The binder covered a mostly helical surface of TrkA, the Trk system potassium uptake protein from Halobacteria, where exposed nonpolar side chains lay among acidic and basic ones. Every structure and every effect on binding described here was a computational prediction, not a measurement.

Target sequence: MSHNYTESADDESTTEPGGADYYVLGGGVLGVAVARRLREREHTAVVVDDTVSTADVPVVDAAPTDTDALRDAGLSAASTAIVATCSDERNLLVAQLIRARFDGLRVVVLANADGRVGVFADAGHEPVCVTSAISDAVAEHV

Starting minibinder, 74 residues: SLALVYRILVEILRPFKKHQDAASSGEERRELAAFAKSVFRELLKELRDQGVVIPPSVTVDSVYNAREEIIAAN

Predicted structure:
Amino acid sequence: MSHNYTESADDESTTEPGGADYYVLGGGVLGVAVARRLREREHTAVVVDDTVSTADVPVVDAAPTDTDALRDAGLSAASTAIVATCSDERNLLVAQLIRARFDGLRVVVLANADGRVGVFADAGHEPVCVTSAISDAVAEHV
Amino acid sequence: SLALVYRILVEILRPFKKHQDAASSGEERRELAAFAKSVFRELLKELRDQGVVIPPSVTVDSVYNAREEIIAAN
């Protein structure tokens, strides 16, 4: 939390329009939770979803598949896109669209089914297996 | 554009083909096929939402059944 670093008044490169370091593509419960945790860790993060109107995190009102809207929202300047829609099918599609339209962007993709993780990896993405993460956490609590 | 659509389609089909060829059971192959078809369904839906006119002959099944020809052509 070092947001009070003061840029010089004579520096004209003061603002990227609406940008964040992390774009969470998908605004269901999991996507919003990921964005919240990133912001708790003092990262800038926004959620991209056209079906969610209110959340305790910033939301870009766009479909995760709308790569023109993602560019207009500043995704080209971001460090990471996190693909976290509610279905593996949509997540793979979104990840491929991002890869086709954005260079140099790190893409992390949530995968629910164990048998699908390898497909995401072979498509060139960094998968996070949701079922492994959740089952590990539950096993630790019992 | 049509060229971008074909590129995305090929990039989706290749990892599915790789995993289907490596699959150790018929059940695994069927699960991968179902997943691939679901992804194609999402692609076609997105194209329609963007106003792309999809010929009636282009369906989830027709794309999946032509997958080896599509991969070989690219």
């Amino acid at each position: 939390m070092s947001h009070n670093y003061t840029e010089s008044a004579d520096d004209e490169s003061t603002t990227e329009p609406g940008g964040a370091d992390y774009y969470v593509l998908g605004g269901g419960v999991l996507g919003v939770a990921v964005a919240r945790r990133l912001r708790e860790r003092e990262h800038t993060a926004v959620v991209v979803d056209d079906t969610v109107s209110t959340a305790d995190v910033p939301v870009v009102d766009a479909a995760p598949t709308d790569t023109d809207a993602l560019r207009d929202a500043g995704l080209s300047a971001a460090s990471t896109a996190i693909v976290a829609t509610c279905s593996d099918e949509r997540n793979l599609l979104v990840a491929q669209l991002i890869r086709a339209r954005f260079d140099g962007l790190r893409v992390v993709v949530l995968a629910n089914a164990d048998g699908r993780v390898g497909v995401f990896a072979d498509a060139g993405h960094e998968p996070v297996c949701v079922t492994s993460a959740i089952s590990d956490a539950v096993a630790e609590h019992v | 554009s049509l060229a971008l659509v074909y590129r995305i389609l090929v990039e989706i089909l290749r990892p599915f083909k790789k995993h289907q060829d490596a699959a150790s059971s018929g059940e695994e192959r069927r699960e991968l096929a179902a997943f691939a078809k679901s992804v194609f369904r999402e692609l076609l839906k997105e194209l329609r939402d963007q106003g792309v006119v999809i010929p009636p002959s282009v369906t989830v099944d027709s794309v999946y059944n032509a997958r080896e020809e599509i991969i070989a052509a690219n």

The binder's first helix ran from the target's Ala100 and Gln96, past Leu92, to Val119, Asp122 and Ala123. Its second helix lay over the target's Asp88, Glu89, Arg90 and Leu93, reaching Arg116 at one end and Thr65 at the other. Each step changed binder residues and was compared with the baseline, the best design up to that point.

In the model, Lys18His/His19Val/Ser38Asn appeared to leave the binder worse at binding the target. Lys18 had formed a salt bridge with the target's Asp122, His19 had hydrogen-bonded to Asp122 and the Gly118 backbone, and Ser38 to Glu89. The variant could not be placed reliably, and no single change could be blamed.

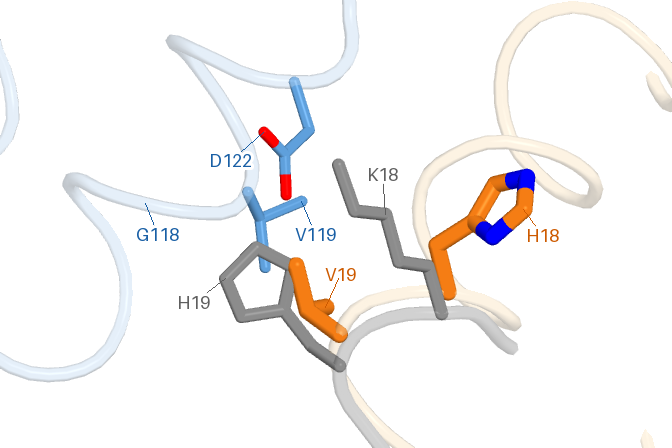
His19Val and Lys18His laid onto the earlier pose near Gly118, Val119 and Asp122, with old side chains gray, new ones orange and target residues blue. Each close-up shows one of several predicted models, with close polar atoms joined by dashes; only those that persist from model to model count as bonds in the text.

The short version for Phe35Glu was likely much worse binding. The phenylalanine had rested against the target's Asp88, Glu89, Leu92, Arg116 and Phe120. No dependable pose emerged for the variant, but it presumably suffered from trading a broad nonpolar ring for a negative charge beside acidic residues.

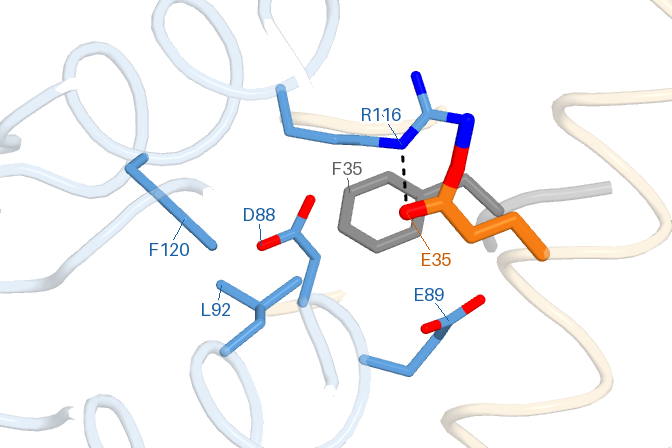
Phe35Glu with the target's Asp88, Glu89, Leu92, Arg116 and Phe120.

For Glu42Asp, predicted binding showed a loss relative to the baseline. Glu42 had lain against the target's Glu89 and paired with Arg90, whereas the shorter aspartate only grazed these and Leu93. The cost may have come from keeping a negative charge near Glu89 without a good partner.

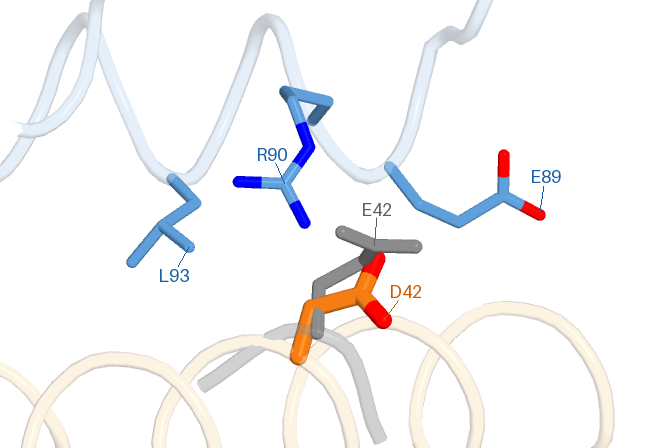
Glu42Asp with the target's Glu89, Arg90 and Leu93.

Per the model, Pro15Leu probably enhanced recognition of the target, and by a wide margin. Proline had touched the target's Asp122 and Ala123; leucine kept both and reached Leu92 and Val119. It plausibly filled a nonpolar gap while restoring the helical backbone hydrogen bond that proline cannot donate. Along the same helix, the binder's Leu4 met Leu97 and its Ile8 met Gln96 and Ala100, although Lys18 lost its packing against Asp122. This variant became the baseline.

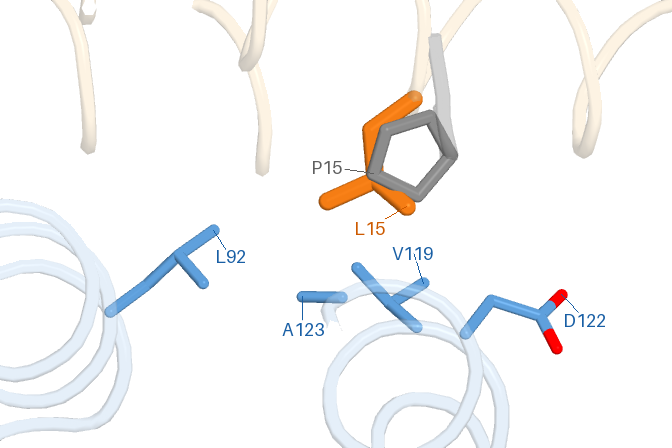
Pro15Leu with the target's Leu92, Val119, Asp122 and Ala123.

The computed effect of Leu32Gln/Phe35Tyr on binding was strongly detrimental. Gln32 lost leucine's faint contact with the target's Val119. Tyr35 stayed packed and hydrogen-bonded to the target's Asp88 backbone, while the binder's Glu31 paired with Arg116 and its Ile8 left Ala100. These contacts did not readily explain so large a loss.

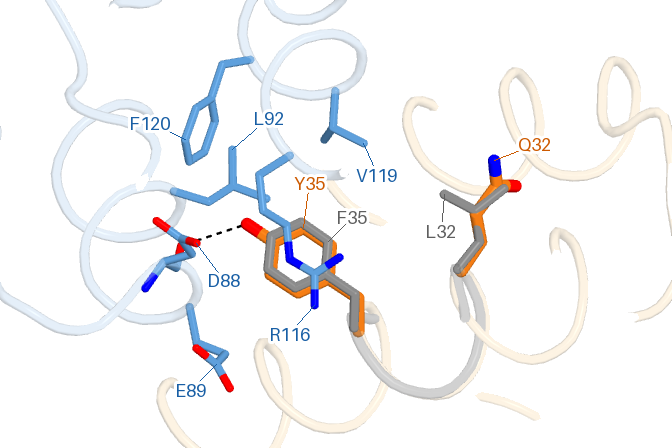
Phe35Tyr and Leu32Gln with the target's Asp88, Glu89, Arg116 and Val119.

Leu15Val/Lys18Asn rendered the modelled binder less sticky toward the target. Valine retained the target's Asp122 and Ala123 but fell short of Leu92 and Val119, and Asn18 gave up the salt bridge to Asp122. This fitted a need for leucine's reach, though either change could have been responsible.

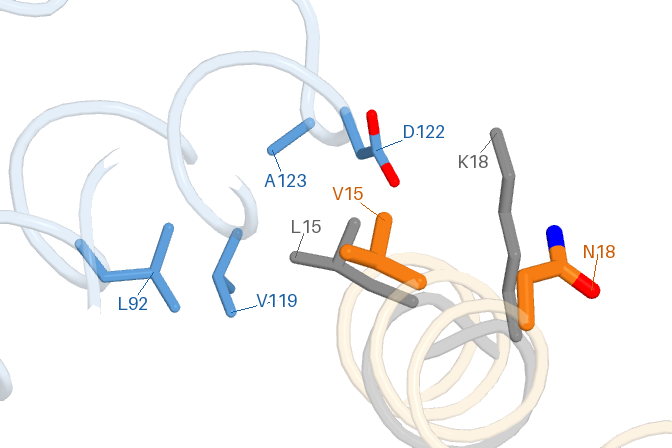
Leu15Val and Lys18Asn with the target's Leu92, Val119, Asp122 and Ala123.

His19Lys/Glu46Thr appeared, in the model, to make the design better at binding. Lys19 replaced histidine's hydrogen bond to the target's Asp122 with a salt bridge and still lay against Val119, a setting suited to a hydrocarbon chain with a charged tip. Thr46 touched the target's Thr65 without the former hydrogen bond. The binder's Leu4 gained Ala100, while its Ile8 lost Ala100 and its Val39 lost Leu92. Both changes entered the baseline, their separate shares unknown.

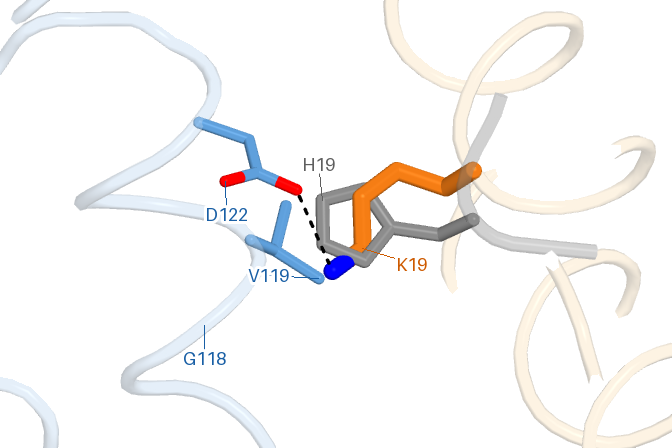
His19Lys with the target's Gly118, Val119 and Asp122.

For Glu11Asn/Glu42Arg, the prediction in brief was worse binding. Asn11 lost the hydrogen bond to the target's Gln96, and Arg42 put a positive charge beside Arg90, glutamate's former partner. Repulsion was a plausible contributor, and renewed contacts from the binder's Ser38 to Glu89 and its Val39 to Leu92 did not compensate.

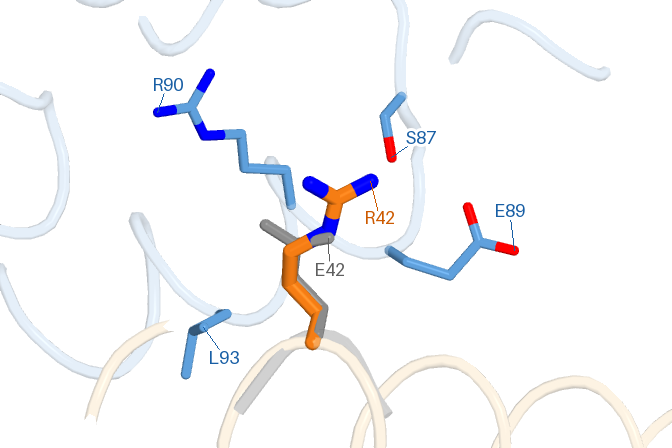
Glu42Arg with the target's Ser87, Glu89, Arg90 and Leu93.

Computed binding for Val39Arg came out far below the baseline. Valine had sat against the target's Glu89. Although that acid might seem a partner for arginine, the variant had no trustworthy pose; perhaps the long, charged side chain lacked room.

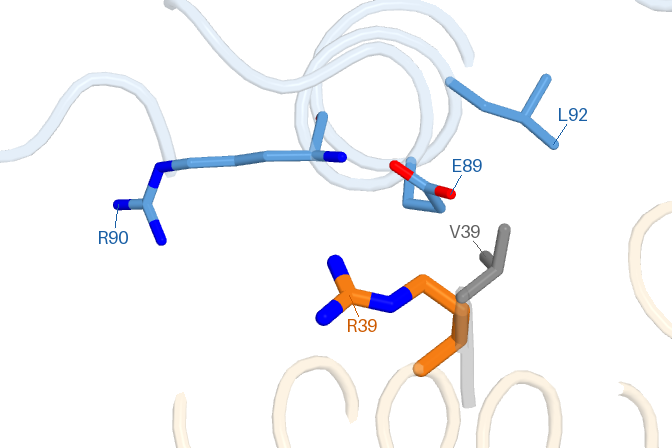
Val39Arg with the target's Glu89, Arg90 and Leu92.

According to the model, Phe35Asn probably impaired recognition severely. Asparagine hydrogen-bonded to the target's Ser87 and Glu89 in place of the ring's packing against Asp88, Glu89, Arg116 and Val119. The binder shifted, its Ile12 moving from Gln96 to Glu89 and its Leu15 from Asp122 and Ala123 to Asp88. This suggested that the ring helped hold both helices in position.

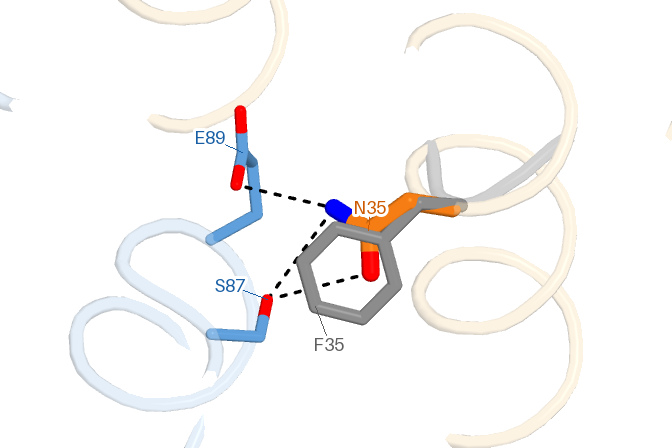
Phe35Asn with the target's Ser87 and Glu89, the old binder laid onto the new pose.

The predicted effect of Ser38Tyr on binding was neutral. Serine and tyrosine both leaned on the target's Glu89, and the larger ring found no further partner. The baseline kept serine.

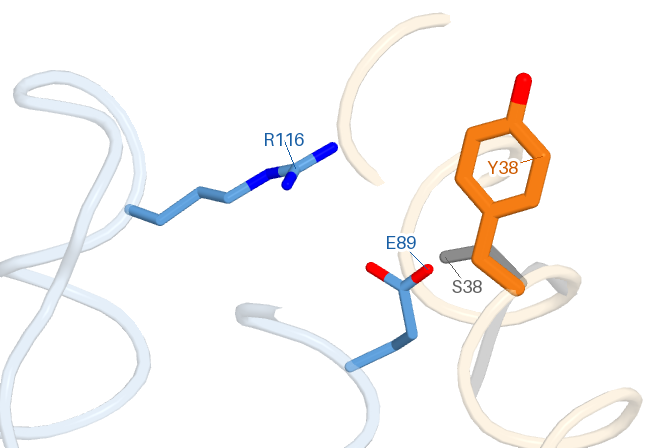
Ser38Tyr with the target's Glu89 and Arg116.

Arg7Gly/Ile8Val/Lys19Gln left the binder no more or less sticky in the model, and was not carried forward. Gly7 lost contact with the target's Ala100, Val8 kept isoleucine's contacts with Gln96 and Leu97, and Gln19 held Val119 and Asp122, with a hydrogen bond replacing the salt bridge. Unless the changes offset one another, a charge at position 19 was not essential.

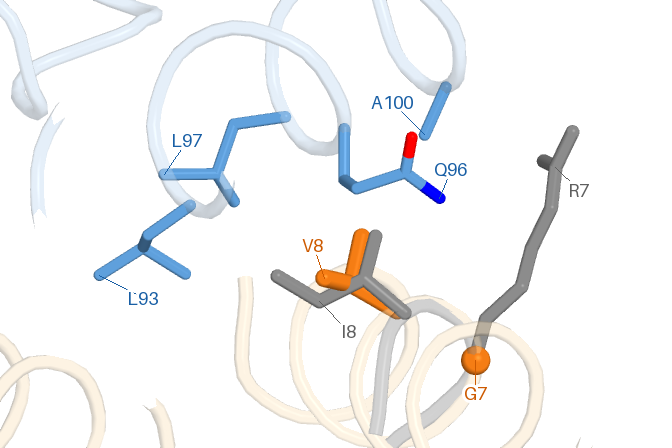
Ile8Val and Arg7Gly with the target's Leu93, Gln96, Leu97 and Ala100.

As modelled, Glu42Ala seemed to leave the binder no better or worse at binding. Alanine only brushed the target's Glu89 and Leu93, and the salt bridge to Arg90 was gone. That bridge apparently brought little net benefit, so the earlier aspartate more likely introduced a penalty of its own. Glu42 stayed in the baseline.

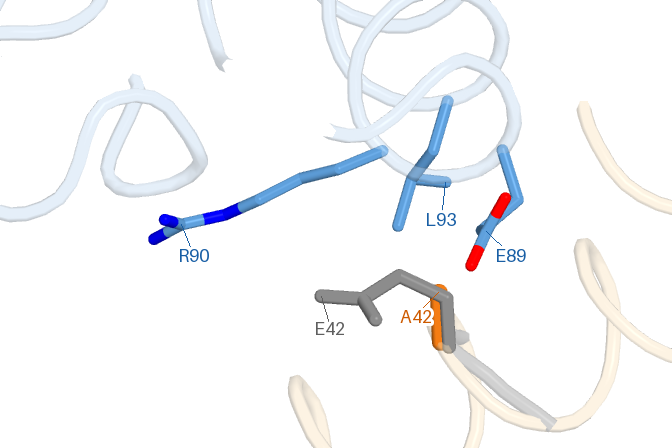
Glu42Ala with the target's Glu89, Arg90 and Leu93.

In short, Arg7Phe/Phe35Glu was expected to bind far worse. Phe7 touched the target's Ala100 as arginine had. Glu35 formed a salt bridge with the target's Arg116 but lost the ring's packing, and the binder's Leu4, Ile12 and Phe16 came away from Ala100, Gln96 and Leu92, respectively. Given its earlier result alone, Phe35Glu was the likelier cause.

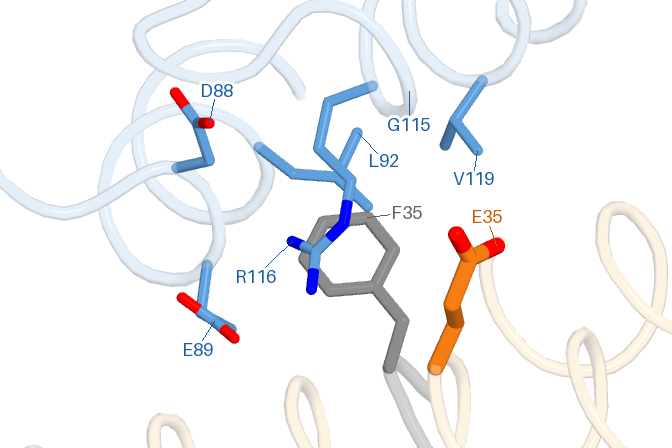
Phe35Glu with the target's Asp88, Glu89, Leu92, Arg116 and Val119.

With Phe35His/Val39Tyr/Gln50His, the result was a large loss of predicted binding against the baseline. His35 kept only the target's Arg116, adding a hydrogen bond, while Tyr39 spread over Glu89, Leu92 and Val119 and His50 settled on Thr65. Despite other new contacts, the binder's Ile12, Phe16 and Lys19 lost packing against Gln96, Leu92 and Asp122, respectively. Tyrosine may have crowded the first helix, but its effect could not be separated from the loss of phenylalanine.

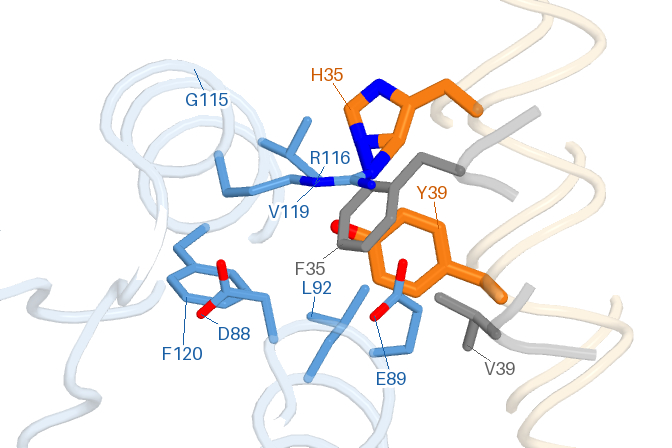
Phe35His and Val39Tyr with the target's Glu89, Leu92, Arg116 and Val119.

Per the model, Lys19His/Gln50Leu probably weakened recognition. His19 regained the target's Gly118 and returned from a salt bridge to a hydrogen bond with Asp122, which now paired with the binder's Lys18. Leu50 lost glutamine's light touch on the target's Thr65 and Asp66, and the binder's Phe35 left Val119. The result was consistent with lysine being preferred to histidine, without isolating that change.

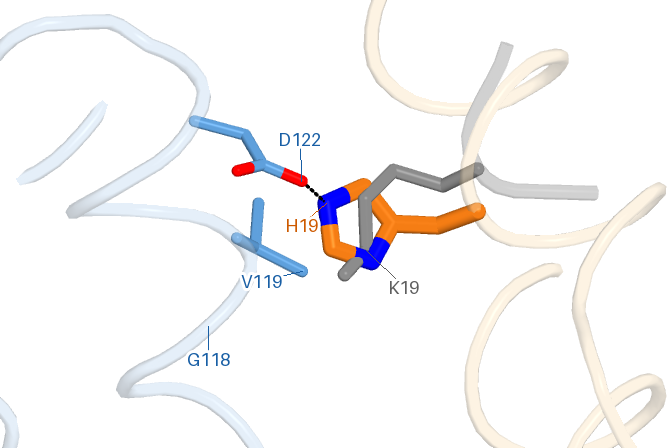
Lys19His with the target's Gly118, Val119 and Asp122.

The modelled effect of Leu32Phe/Val39Ala/Glu42Lys on binding was highly unfavorable. Phe32 rested on the target's Val119, but Ala39 scarcely reached Glu89, and Lys42 lay against Arg90 with no salt bridge. The binder's Leu4 lost Ala100 and its Ile12 lost Gln96. Thinner packing at position 39 and a positive charge at 42 were both possible causes.

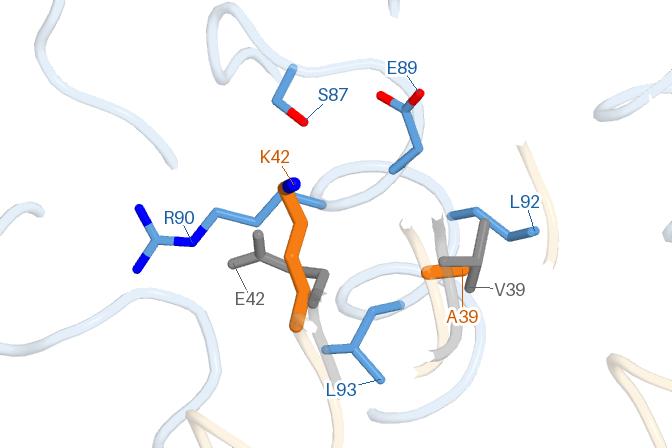
Glu42Lys and Val39Ala with the target's Glu89, Arg90, Leu92 and Leu93.

Arg7Gly alone was predicted to make the binder neither more nor less sticky. Arginine's contact with the target's Ala100 disappeared, but the binder's Ile8 picked up that residue, perhaps compensating. The baseline kept arginine.

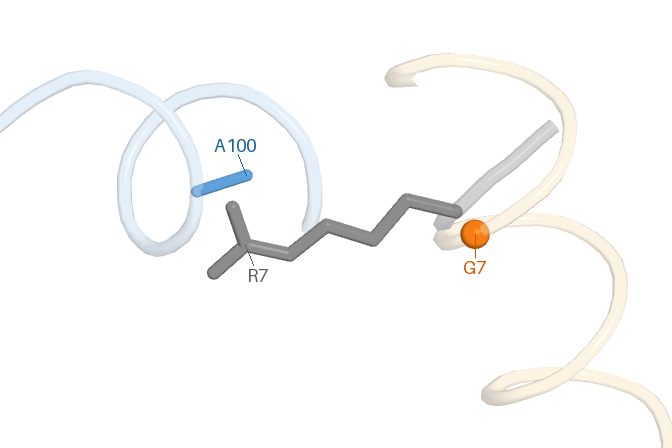
Arg7Gly with the target's Ala100.

In the model, Ile8Val/Ser38Gly/Phe40Ile appeared to leave the binder better at binding. Val8 kept the target's Gln96 and Leu97, Gly38 hardly met Glu89, and position 40 had no lasting target contact before or after. The binder's Phe35 gained Phe120, while its Glu42 lost Leu93. The ring may have seated more fully, but the contacts did not show which change mattered. All three were carried forward.

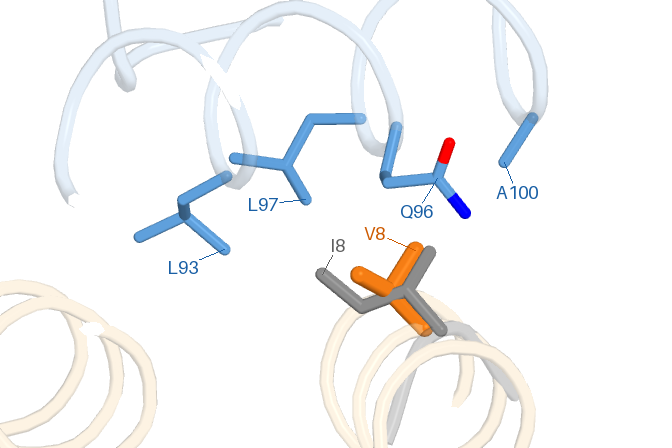
Ile8Val with the target's Leu93, Gln96, Leu97 and Ala100.

The best design overall carried Ile8Val/Pro15Leu/His19Lys/Ser38Gly/Phe40Ile/Glu46Thr. It ranked far above the start in predicted binding, with a confidently modelled interface.

Final sequence: SLALVYRVLVEILRLFKKKQDAASSGEERRELAAFAKGVIRELLKTLRDQGVVIPPSVTVDSVYNAREEIIAAN

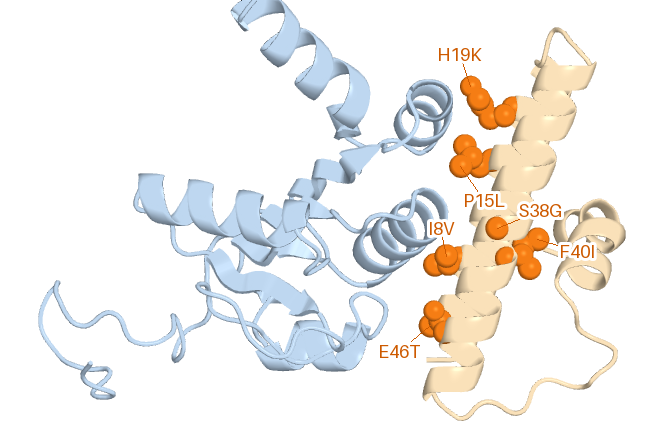
The final complex, with the target pale blue, the binder pale orange and side chains that differ from the start as orange spheres.

Above all, the predictions favored two nonpolar anchors on the binder: leucine at 15, long enough to reach the target's Leu92 and Val119, and phenylalanine at 35, seated among Asp88, Glu89, Arg116, Val119 and Phe120. Every variant lacking that phenylalanine fared far worse, even with new hydrogen bonds or a salt bridge. Further nonpolar contacts, not tested individually, joined the binder's Leu4 to Ala100 and Arg101, its Val8 and Ile12 to Gln96, its Phe16 to Leu92 and Val119, and its Leu43 to Leu93.

Around these anchors, the predictions favored a compact valine at binder position 39 and, on the evidence of combined changes, a long polar side chain such as lysine at 19 facing the target's Asp122, with threonine at 46 beside Thr65. Binder positions 7 and 38 were permissive, and 42 accepted glutamate or alanine. The predictions weighed against polar replacements at 35, arginine at 39 and aspartate at 42, and less certainly against a shorter side chain at 15 or a positive charge at 42 beside the target's Arg90.